Interviewer: What surface does the binder cover?

Designer: Mainly one face of a helix near the C-terminus of the target, the delta subunit of malonate decarboxylase from Acidocella, plus a neighbouring strand and loop. The binder is a nanobody. All structures and binding outcomes here come from computation, not measurement.

Interviewer: The target sequence is: MEQFQIRIEPARPAPGGRRLASLGVNASGNLELLVERSLPPGEAVFDIATAATGFRDLWEAVISDLCARLPVGGLHFSINDGGARPDVVGLRLMQGAALMEQPA

The starting nanobody is: DVQLVESGGGLVQAGGSLGLSCAASGTSISGNFMGWYRQAPGKQREMVATSMSEDRNYYADSAKGRFTISRDNAKNTVYLQMNSLKPEDTAVYYCNYLKEERGGTAEEYWGQGTQVTVSS

Here is the predicted structure of the unmutated complex.
């Protein structure tokens, strides 16, 4: 089990008004995600707890790619990962961001 | 009573094409995420393609350029067109549905799977 934080700044402000969204489960090959609209609109934070050790650089790469494509500023992602593959990680983060696009 | 029923699986030769369908009932897929995962024997289940909306789709690297996901909200159905199939595409293909419940929590539903076998 490994825990670390990745901060992205600058980030484009995330659209929508929803304050909180959640999805997934912390199980083998999956992840649980909570997204909160709690930060200044120019930054995003990802708190990662993962069952797989030694993959910080991979998480940074996936998150940087996501943030280059999607406006996530203002959002705080809390991730409990059971060893999901990078494609599932990217998908879950995109789904979480999409849920936050809804009105408050 | 959300139910997902996959169809269209079968045996196909390498280089061939196959179309999968997933019909949903007990729910409306409009505004929710629909997608396809696959699992080969002895391997972890992996994402293949997800329809985020009618116009926004997400593909695994292994599927880009060969597979196309689409949806028909009126028929409550999601499709996966698979072209240029390879033996490594052999797997059970599962329909996945992520439904937003009240309060911003999304719930995940799975079909029972359809077998795709690609012979060389």
């Amino acid at each position: 089990m490994e825990q670390f934080q990745i901060r992205i700044e600058p980030a484009r402000p995330a659209p929508g008004g929803r304050r909180l969204a959640s999805l997934g489960v912390n199980a083998s090959g999956n992840l649980e995600l909570l997204v909160e609209r709690s930060l200044p609109p120019g930054e995003a934070v990802f708190d990662i707890a993962t069952a797989a050790t030694g993959f910080r650089d991979l998480w940074e790469a996936v998150i940087s790619d996501l943030c280059a494509r999607l406006p996530v500023g203002g959002l705080h992602f809390s991730i409990n990962d059971g060893g999901a593959r990078p494609d599932v990680v990217g998908l879950r983060l995109m789904q979480g961001a999409a849920l936050m696009e809804q009105p408050a | 009573d959300v139910q997902l029923v996959e169809s269209g699986g079968g045996l196909v030769q390498a280089g061939g094409s196959l179309g999968l369908s997933c019909a949903a009932s007990g729910t409306s897929i409009s505004g929710n995420f629909m997608g396809w995962y696959r699992q080969a024997p002895g391997k972890q289940r992996e994402m293949v393609a997800t329809s985020m909306s009618e116009d926004r789709n997400y593909y695994a690297d292994s599927a880009k350029g060969r597979f196309t996901i689409s949806r028909d909200n009126a028929k409550n159905t999601v499709y996966l067109q698979m072209n240029s199939l390879k033996p490594e595409d052999t797997a059970v293909y599962y329909c996945n549905y992520l439904k937003e419940e009240r309060g911003g929590t999304a719930e995940e539903y799975w079909g029972q799977g359809t077998q795709v076998t690609v012979s060389s």

Numbering runs sequentially along each chain, without an antibody scheme. In the first trial, binder Phe33 in CDR1, which rests against target Gln95, Ala98 and Leu99, is replaced. Does Phe33→Arg help, hurt or do nothing?

Designer: It is predicted to hurt badly, and no reliable binding pose emerges. A charged side chain probably suits this largely nonpolar patch of helix poorly.

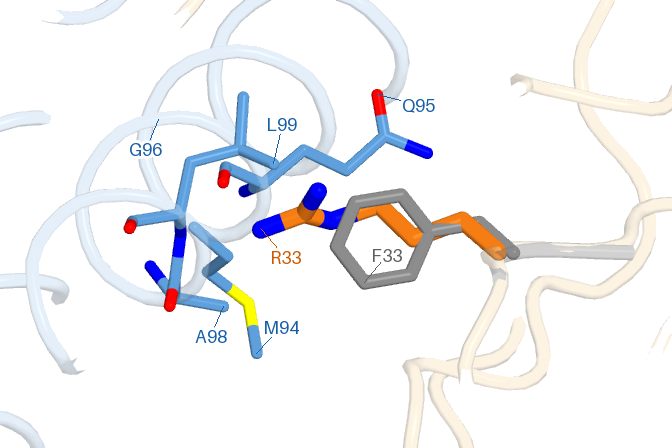
Phe33→Arg overlaid on the earlier pose near target Gln95, Ala98 and Leu99, with the old side chain gray, the new one orange and target residues blue. These views use one predicted model apiece and draw its polar contacts as dashes; the text counts only contacts that most of the models share.

Interviewer: Binder Met52 in CDR2 lies against target Met94 and Gln95. What is the expected effect of Met52→Gln?

Designer: Essentially none. The glutamine only grazes target Ala98, and binder Phe33 loses contact with Leu99. Methionine's packing seems to contribute little here. We keep the starting sequence as the working design.

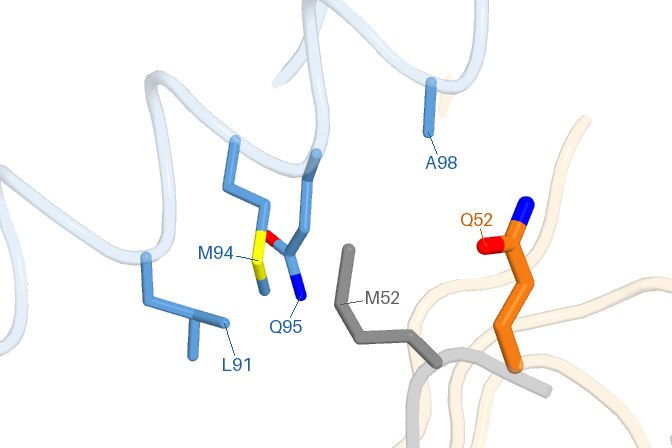
Met52→Gln near target Met94, Gln95 and Ala98.

Interviewer: In CDR3, binder Ala106 makes a backbone-to-backbone hydrogen bond with target Ser22 and touches Leu23. Is Ala106→Tyr a stronger or weaker binder?

Designer: Much weaker in the prediction, with no dependable pose. Backbone pairing requires a close approach, which a bulky ring may prevent.

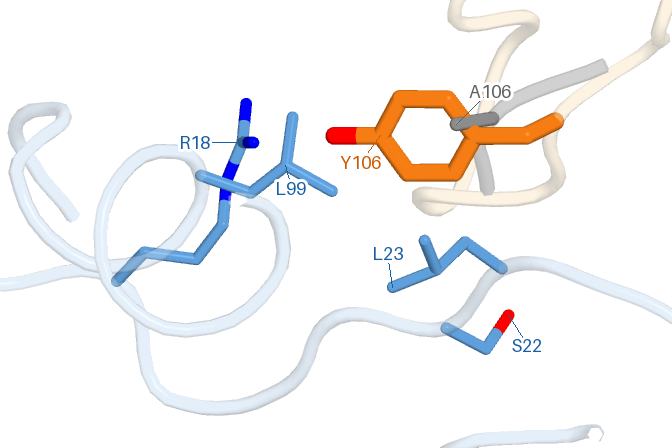
Ala106→Tyr overlaid on the earlier pose near target Ser22, Leu23 and Leu99.

Interviewer: Now Met52→Gln comes with Leu98→Phe. Binder Met52 touches target Met94 and Gln95, and binder Leu98 in CDR3 also touches Gln95. Does the pair weaken binding?

Designer: Yes, severely, according to the model, and the pose becomes uncertain. Since Met52→Gln alone is neutral, suspicion falls on the phenylalanine, which may be too large to fit against the helix.

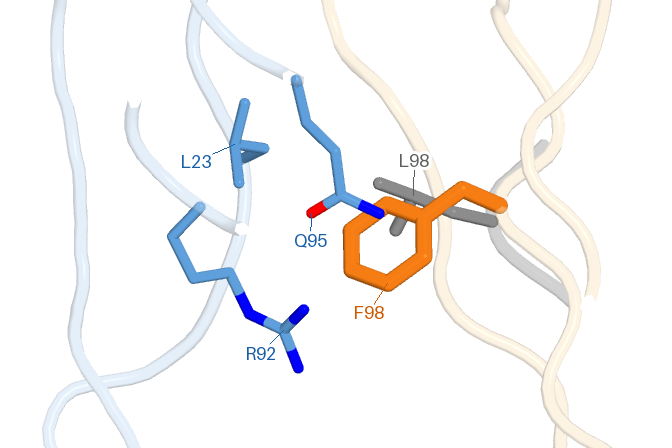
Leu98→Phe near target Leu23, Arg92 and Gln95.

Interviewer: Binder Tyr58 in CDR2 covers target Gly90, Leu91 and Met94. How would you rate Tyr58→Phe?

Designer: It hurts predicted binding and leaves no trustworthy pose. Only a hydroxyl is removed, and it has no hydrogen bond to the target in this design, so the contacts don't explain the loss.

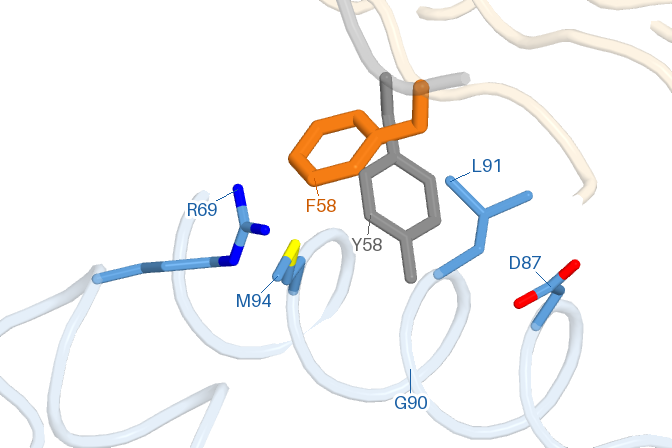
Tyr58→Phe near target Gly90, Leu91 and Met94.

Interviewer: Binder Glu100 in CDR3 forms a salt bridge with target Arg18 and touches Leu99. What should we expect from Glu100→Gln?

Designer: It is expected to diminish binding, and the binder can't be placed with confidence. Glutamine keeps the shape but drops the charge, which suggests the salt bridge matters.

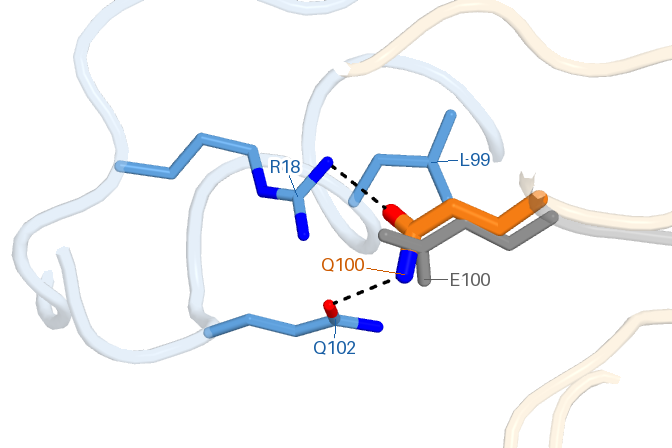
Glu100→Gln near target Arg18, Leu99 and Gln102.

Interviewer: The next trial combines Phe33→Pro and Thr105→Ser. Binder Phe33 sits on target Gln95, Ala98 and Leu99, while Thr105 in CDR3 hydrogen-bonds to target Ser22. Stronger or weaker?

Designer: Stronger, the model predicts, and both mutations enter the working design. The pose shifts. Pro33 lies against Ala98 and Leu99, and Ser105 only brushes Ser22. Binder Gln44 now reaches target Asp87, while binder Met52 gains contact with Glu101 and a backbone hydrogen bond to Gln102. Smaller side chains may let the binder settle differently along the helix, but neither mutation can be credited alone.

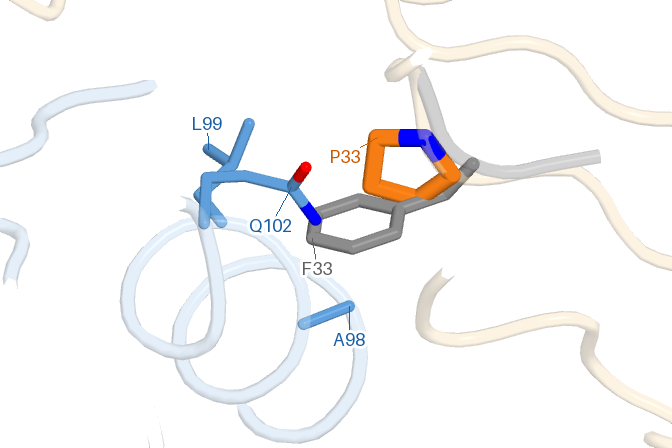
Phe33→Pro near target Ala98, Leu99 and Gln102, with the old binder overlaid on the new pose.

Interviewer: In this pose, binder Tyr58 touches target Leu70 and Met94. Does Tyr58→Ser weaken binding?

Designer: No, predicted binding looks about the same. Serine makes only glancing contact with target Arg69, Leu70 and Met94, and binder Arg56 comes away from target Pro15. The ring apparently adds little in this arrangement, though the working design keeps it.

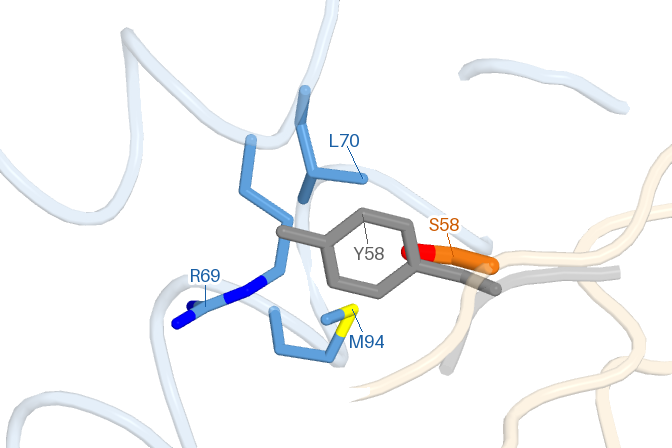
Tyr58→Ser near target Arg69, Leu70 and Met94.

Interviewer: In CDR3, binder Asn96 hydrogen-bonds to target Gln95, and Ser105 skims target Ser22. Do Asn96→Leu and Ser105→Phe together help or hurt?

Designer: They hurt predicted binding greatly, and no convincing pose remains. Both put hydrophobic groups opposite polar partners, and leucine cannot keep the side-chain hydrogen bond. Either or both could be responsible.

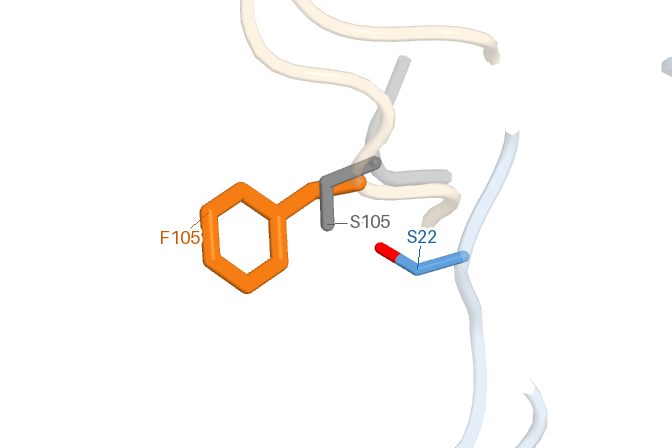
Ser105→Phe overlaid on the earlier pose near target Ser22.

Interviewer: Binder Pro33 rests on target Ala98 and Leu99. What is Pro33→Ser expected to do?

Designer: Reduce binding. Serine touches and hydrogen-bonds to target Gln95, and the pose moves. Binder Thr50 and Tyr58 return to target Leu91, and Met52 trades Ala98 for Gln95. Binder Tyr37 loses Leu91, and Gln44 loses Asp87. Smallness alone seems insufficient: proline's nonpolar, rigid ring probably helps hold the shifted pose.

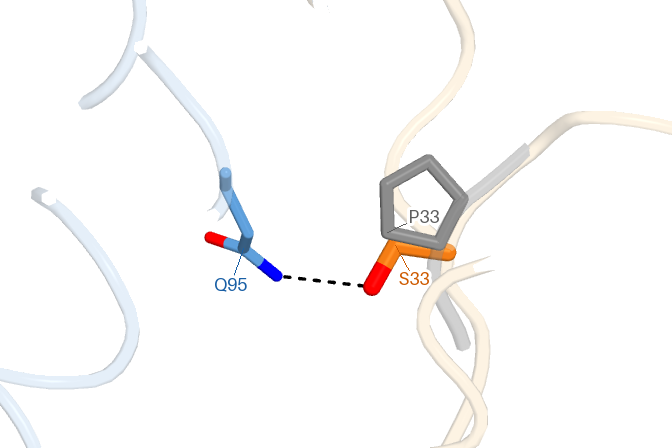
Pro33→Ser near target Gln95, with the old binder overlaid on the new pose.

Interviewer: Take binder Asn96 on its own, with its hydrogen bond to target Gln95. Is Asn96→Tyr stronger or weaker than the working design?

Designer: It is predicted to be weaker. The binder adopts a different pose, with the tyrosine just grazing target Val88 and Leu91. A short polar side chain likely fits opposite Gln95 where a large ring does not.

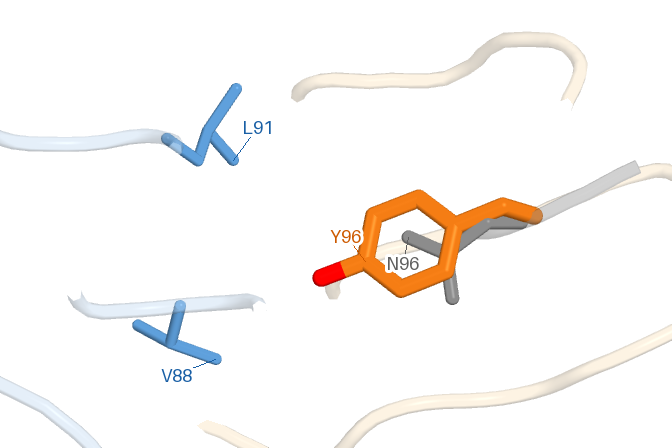
Asn96→Tyr near target Val88 and Leu91, with the old binder overlaid on the new pose.

Interviewer: Back to binder Pro33, on target Ala98 and Leu99. Does Pro33→Tyr weaken binding?

Designer: Yes, sharply in the model, with no settled pose. The starting design accommodates phenylalanine here, so an aromatic ring is not ruled out in itself. The shifted pose may lack room for one, or the hydroxyl may suit the patch poorly.

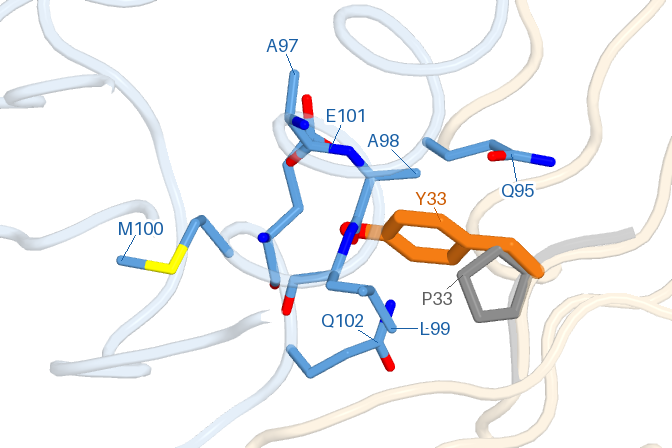
Pro33→Tyr overlaid on the earlier pose near target Gln95, Ala98, Leu99 and Gln102.

Interviewer: Binder Ser105 has only slight contact with target Ser22. How do you rate Ser105→Asn?

Designer: It helps predicted binding and joins the working design. Asparagine hydrogen-bonds to Ser22 and to the backbone of target Leu23 and Gly24, and also leans on Leu23. Its amide can both donate and accept hydrogen bonds, which probably suits this strand edge.

Elsewhere, binder Gly31 and Asn32 gain hydrogen bonds to target Gln102, and binder Leu98 reaches Leu23. In exchange, the backbone bonds from binder Met52 to Gln102 and from Gly104 to Ser22 disappear, as does Ala106's contact with Leu99.

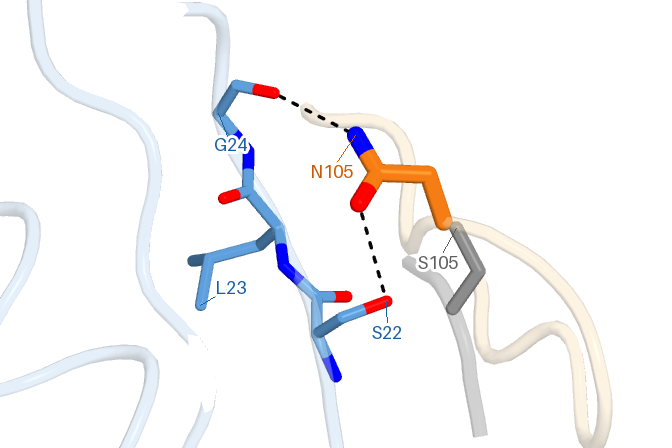
Ser105→Asn near target Ser22, Leu23 and Gly24.

Interviewer: Binder Met52 now lies against target Met94, Ala98 and Glu101. What effect do you expect from Met52→Asn?

Designer: It is expected to enhance binding, and it is carried forward. Asparagine keeps the Ala98 and Glu101 contacts, hydrogen-bonds to Glu101 and restores the backbone bond to Gln102. A short amide plausibly suits this polar end of the helix better than methionine does.

Binder Met47 now covers target Met94, Arg45 makes a backbone hydrogen bond to Asp87, and Arg56 bonds to Glu101's backbone. Binder Asn32 lets go of target Gln102, Leu98 of Leu23, and Arg102 of Arg18.

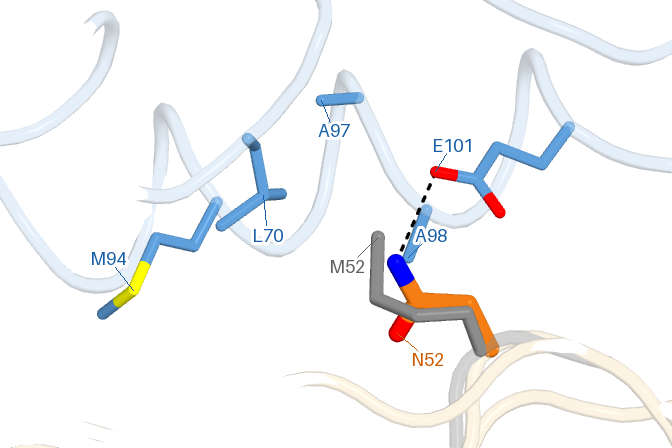
Met52→Asn near target Met94, Ala98 and Glu101.

Interviewer: Binder Tyr58 now sits against target Leu70, Pro71 and Glu101, and hydrogen-bonds to Glu101. Is Tyr58→Met stronger or weaker?

Designer: Far weaker, as modelled. Methionine touches target Arg69 and Leu70 but loses the Glu101 bond. Binder Asn52 loses its own bond to Glu101, and Gln44 and Arg45 lose theirs to Asp87. New contacts, including binder Arg56 with target Pro71, don't compensate. Serine is tolerated in an earlier design, so tyrosine's importance probably depends on its surroundings. Here it seems to support the network around Glu101.

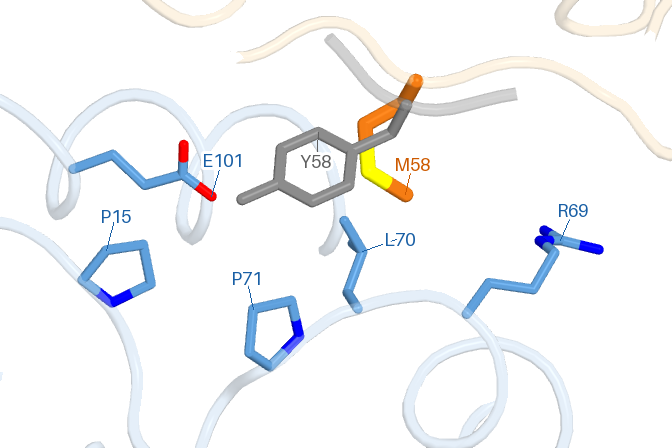
Tyr58→Met near target Arg69, Leu70, Pro71 and Glu101.

Interviewer: Binder Arg56 in CDR2 touches target Pro15 and holds Glu101 through a salt bridge and a bond to its backbone. Binder Leu98 touches target Gln95 and Leu99. Do Arg56→Glu and Leu98→Phe together weaken binding?

Designer: Yes, the predicted loss is large, and no credible pose is found. Glutamate would face a like charge on Glu101, and phenylalanine may crowd the helix. This trial can't separate the two.

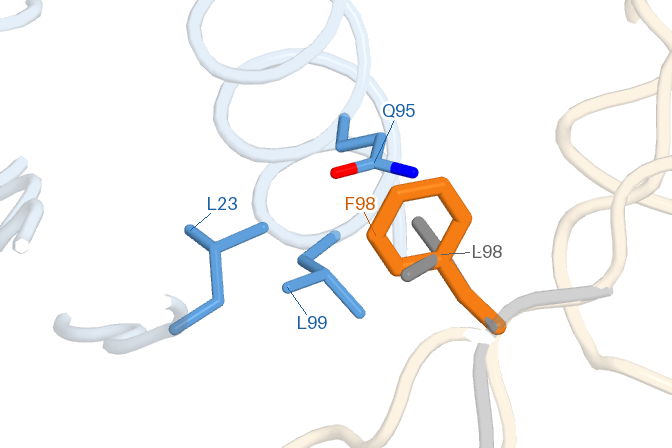
Leu98→Phe overlaid on the earlier pose near target Leu23, Gln95 and Leu99.

Interviewer: Binder Asn52 touches target Ala98 and Glu101, with hydrogen bonds to Glu101 and, through its backbone, Gln102. Does Asn52→Gln help or hurt?

Designer: It hurts predicted binding, so asparagine stays. Glutamine still touches Ala98 and Glu101 but makes neither hydrogen bond. The extra methylene probably puts the amide out of position, which fits with glutamine doing no better than methionine earlier.

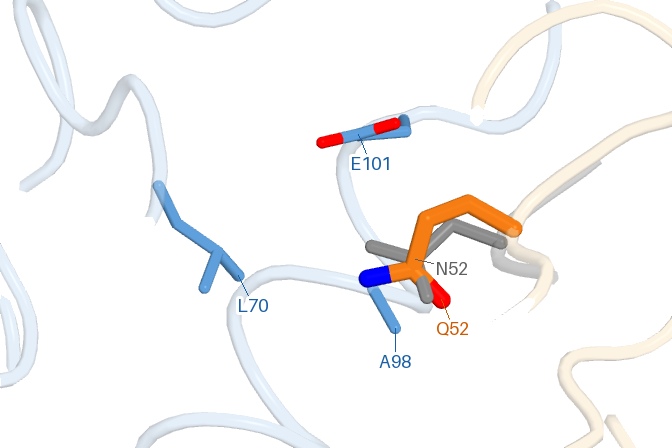
Asn52→Gln near target Leu70, Ala98 and Glu101.

Interviewer: Which design is best overall?

Designer: The one carrying Phe33→Pro, Met52→Asn and Thr105→Asn, reached by way of Ser105. It has a confidently modelled interface and is predicted to bind far better than the start.

Its sequence is: DVQLVESGGGLVQAGGSLGLSCAASGTSISGNPMGWYRQAPGKQREMVATSNSEDRNYYADSAKGRFTISRDNAKNTVYLQMNSLKPEDTAVYYCNYLKEERGGNAEEYWGQGTQVTVSS

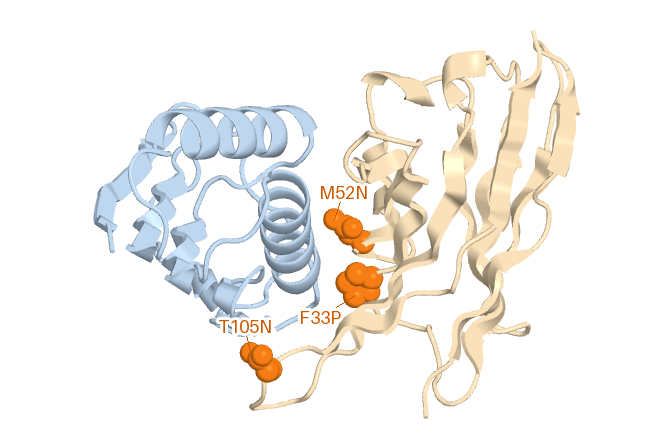
The whole final complex, with the target pale blue, the binder pale orange and the side chains that differ from the start as orange spheres.

Interviewer: So what does this target want from a binder?

Designer: The predictions favor compact nonpolar contact along the helix, surrounded by well-placed polar groups. In the middle, that means binder Pro33 on target Ala98 and Leu99, Leu98 against Gln95 and Leu99, and Asn96 bonding to Gln95. At the helix's end, target Glu101 is held by binder Asn52, Arg56 and Tyr58. At the strand, they favor Asn105 for hydrogen bonding and a small Ala106 for backbone pairing with Ser22, with a negative charge at binder position 100 facing target Arg18.

Binder Glu108 also pairs with target Arg92, and framework residues Tyr37, Met47 and Trp110 cover the patch formed by Leu91 and Met94, though no trial tests these.

The predictions argue against arginine, serine or tyrosine at binder position 33, a longer amide at 52, methionine or phenylalanine at 58, a neutral amide at 100, and bulky rings at 96, 106 and probably 98. Phenylalanine at 105 and glutamate at 56 look risky too, but each appears only alongside another mutation.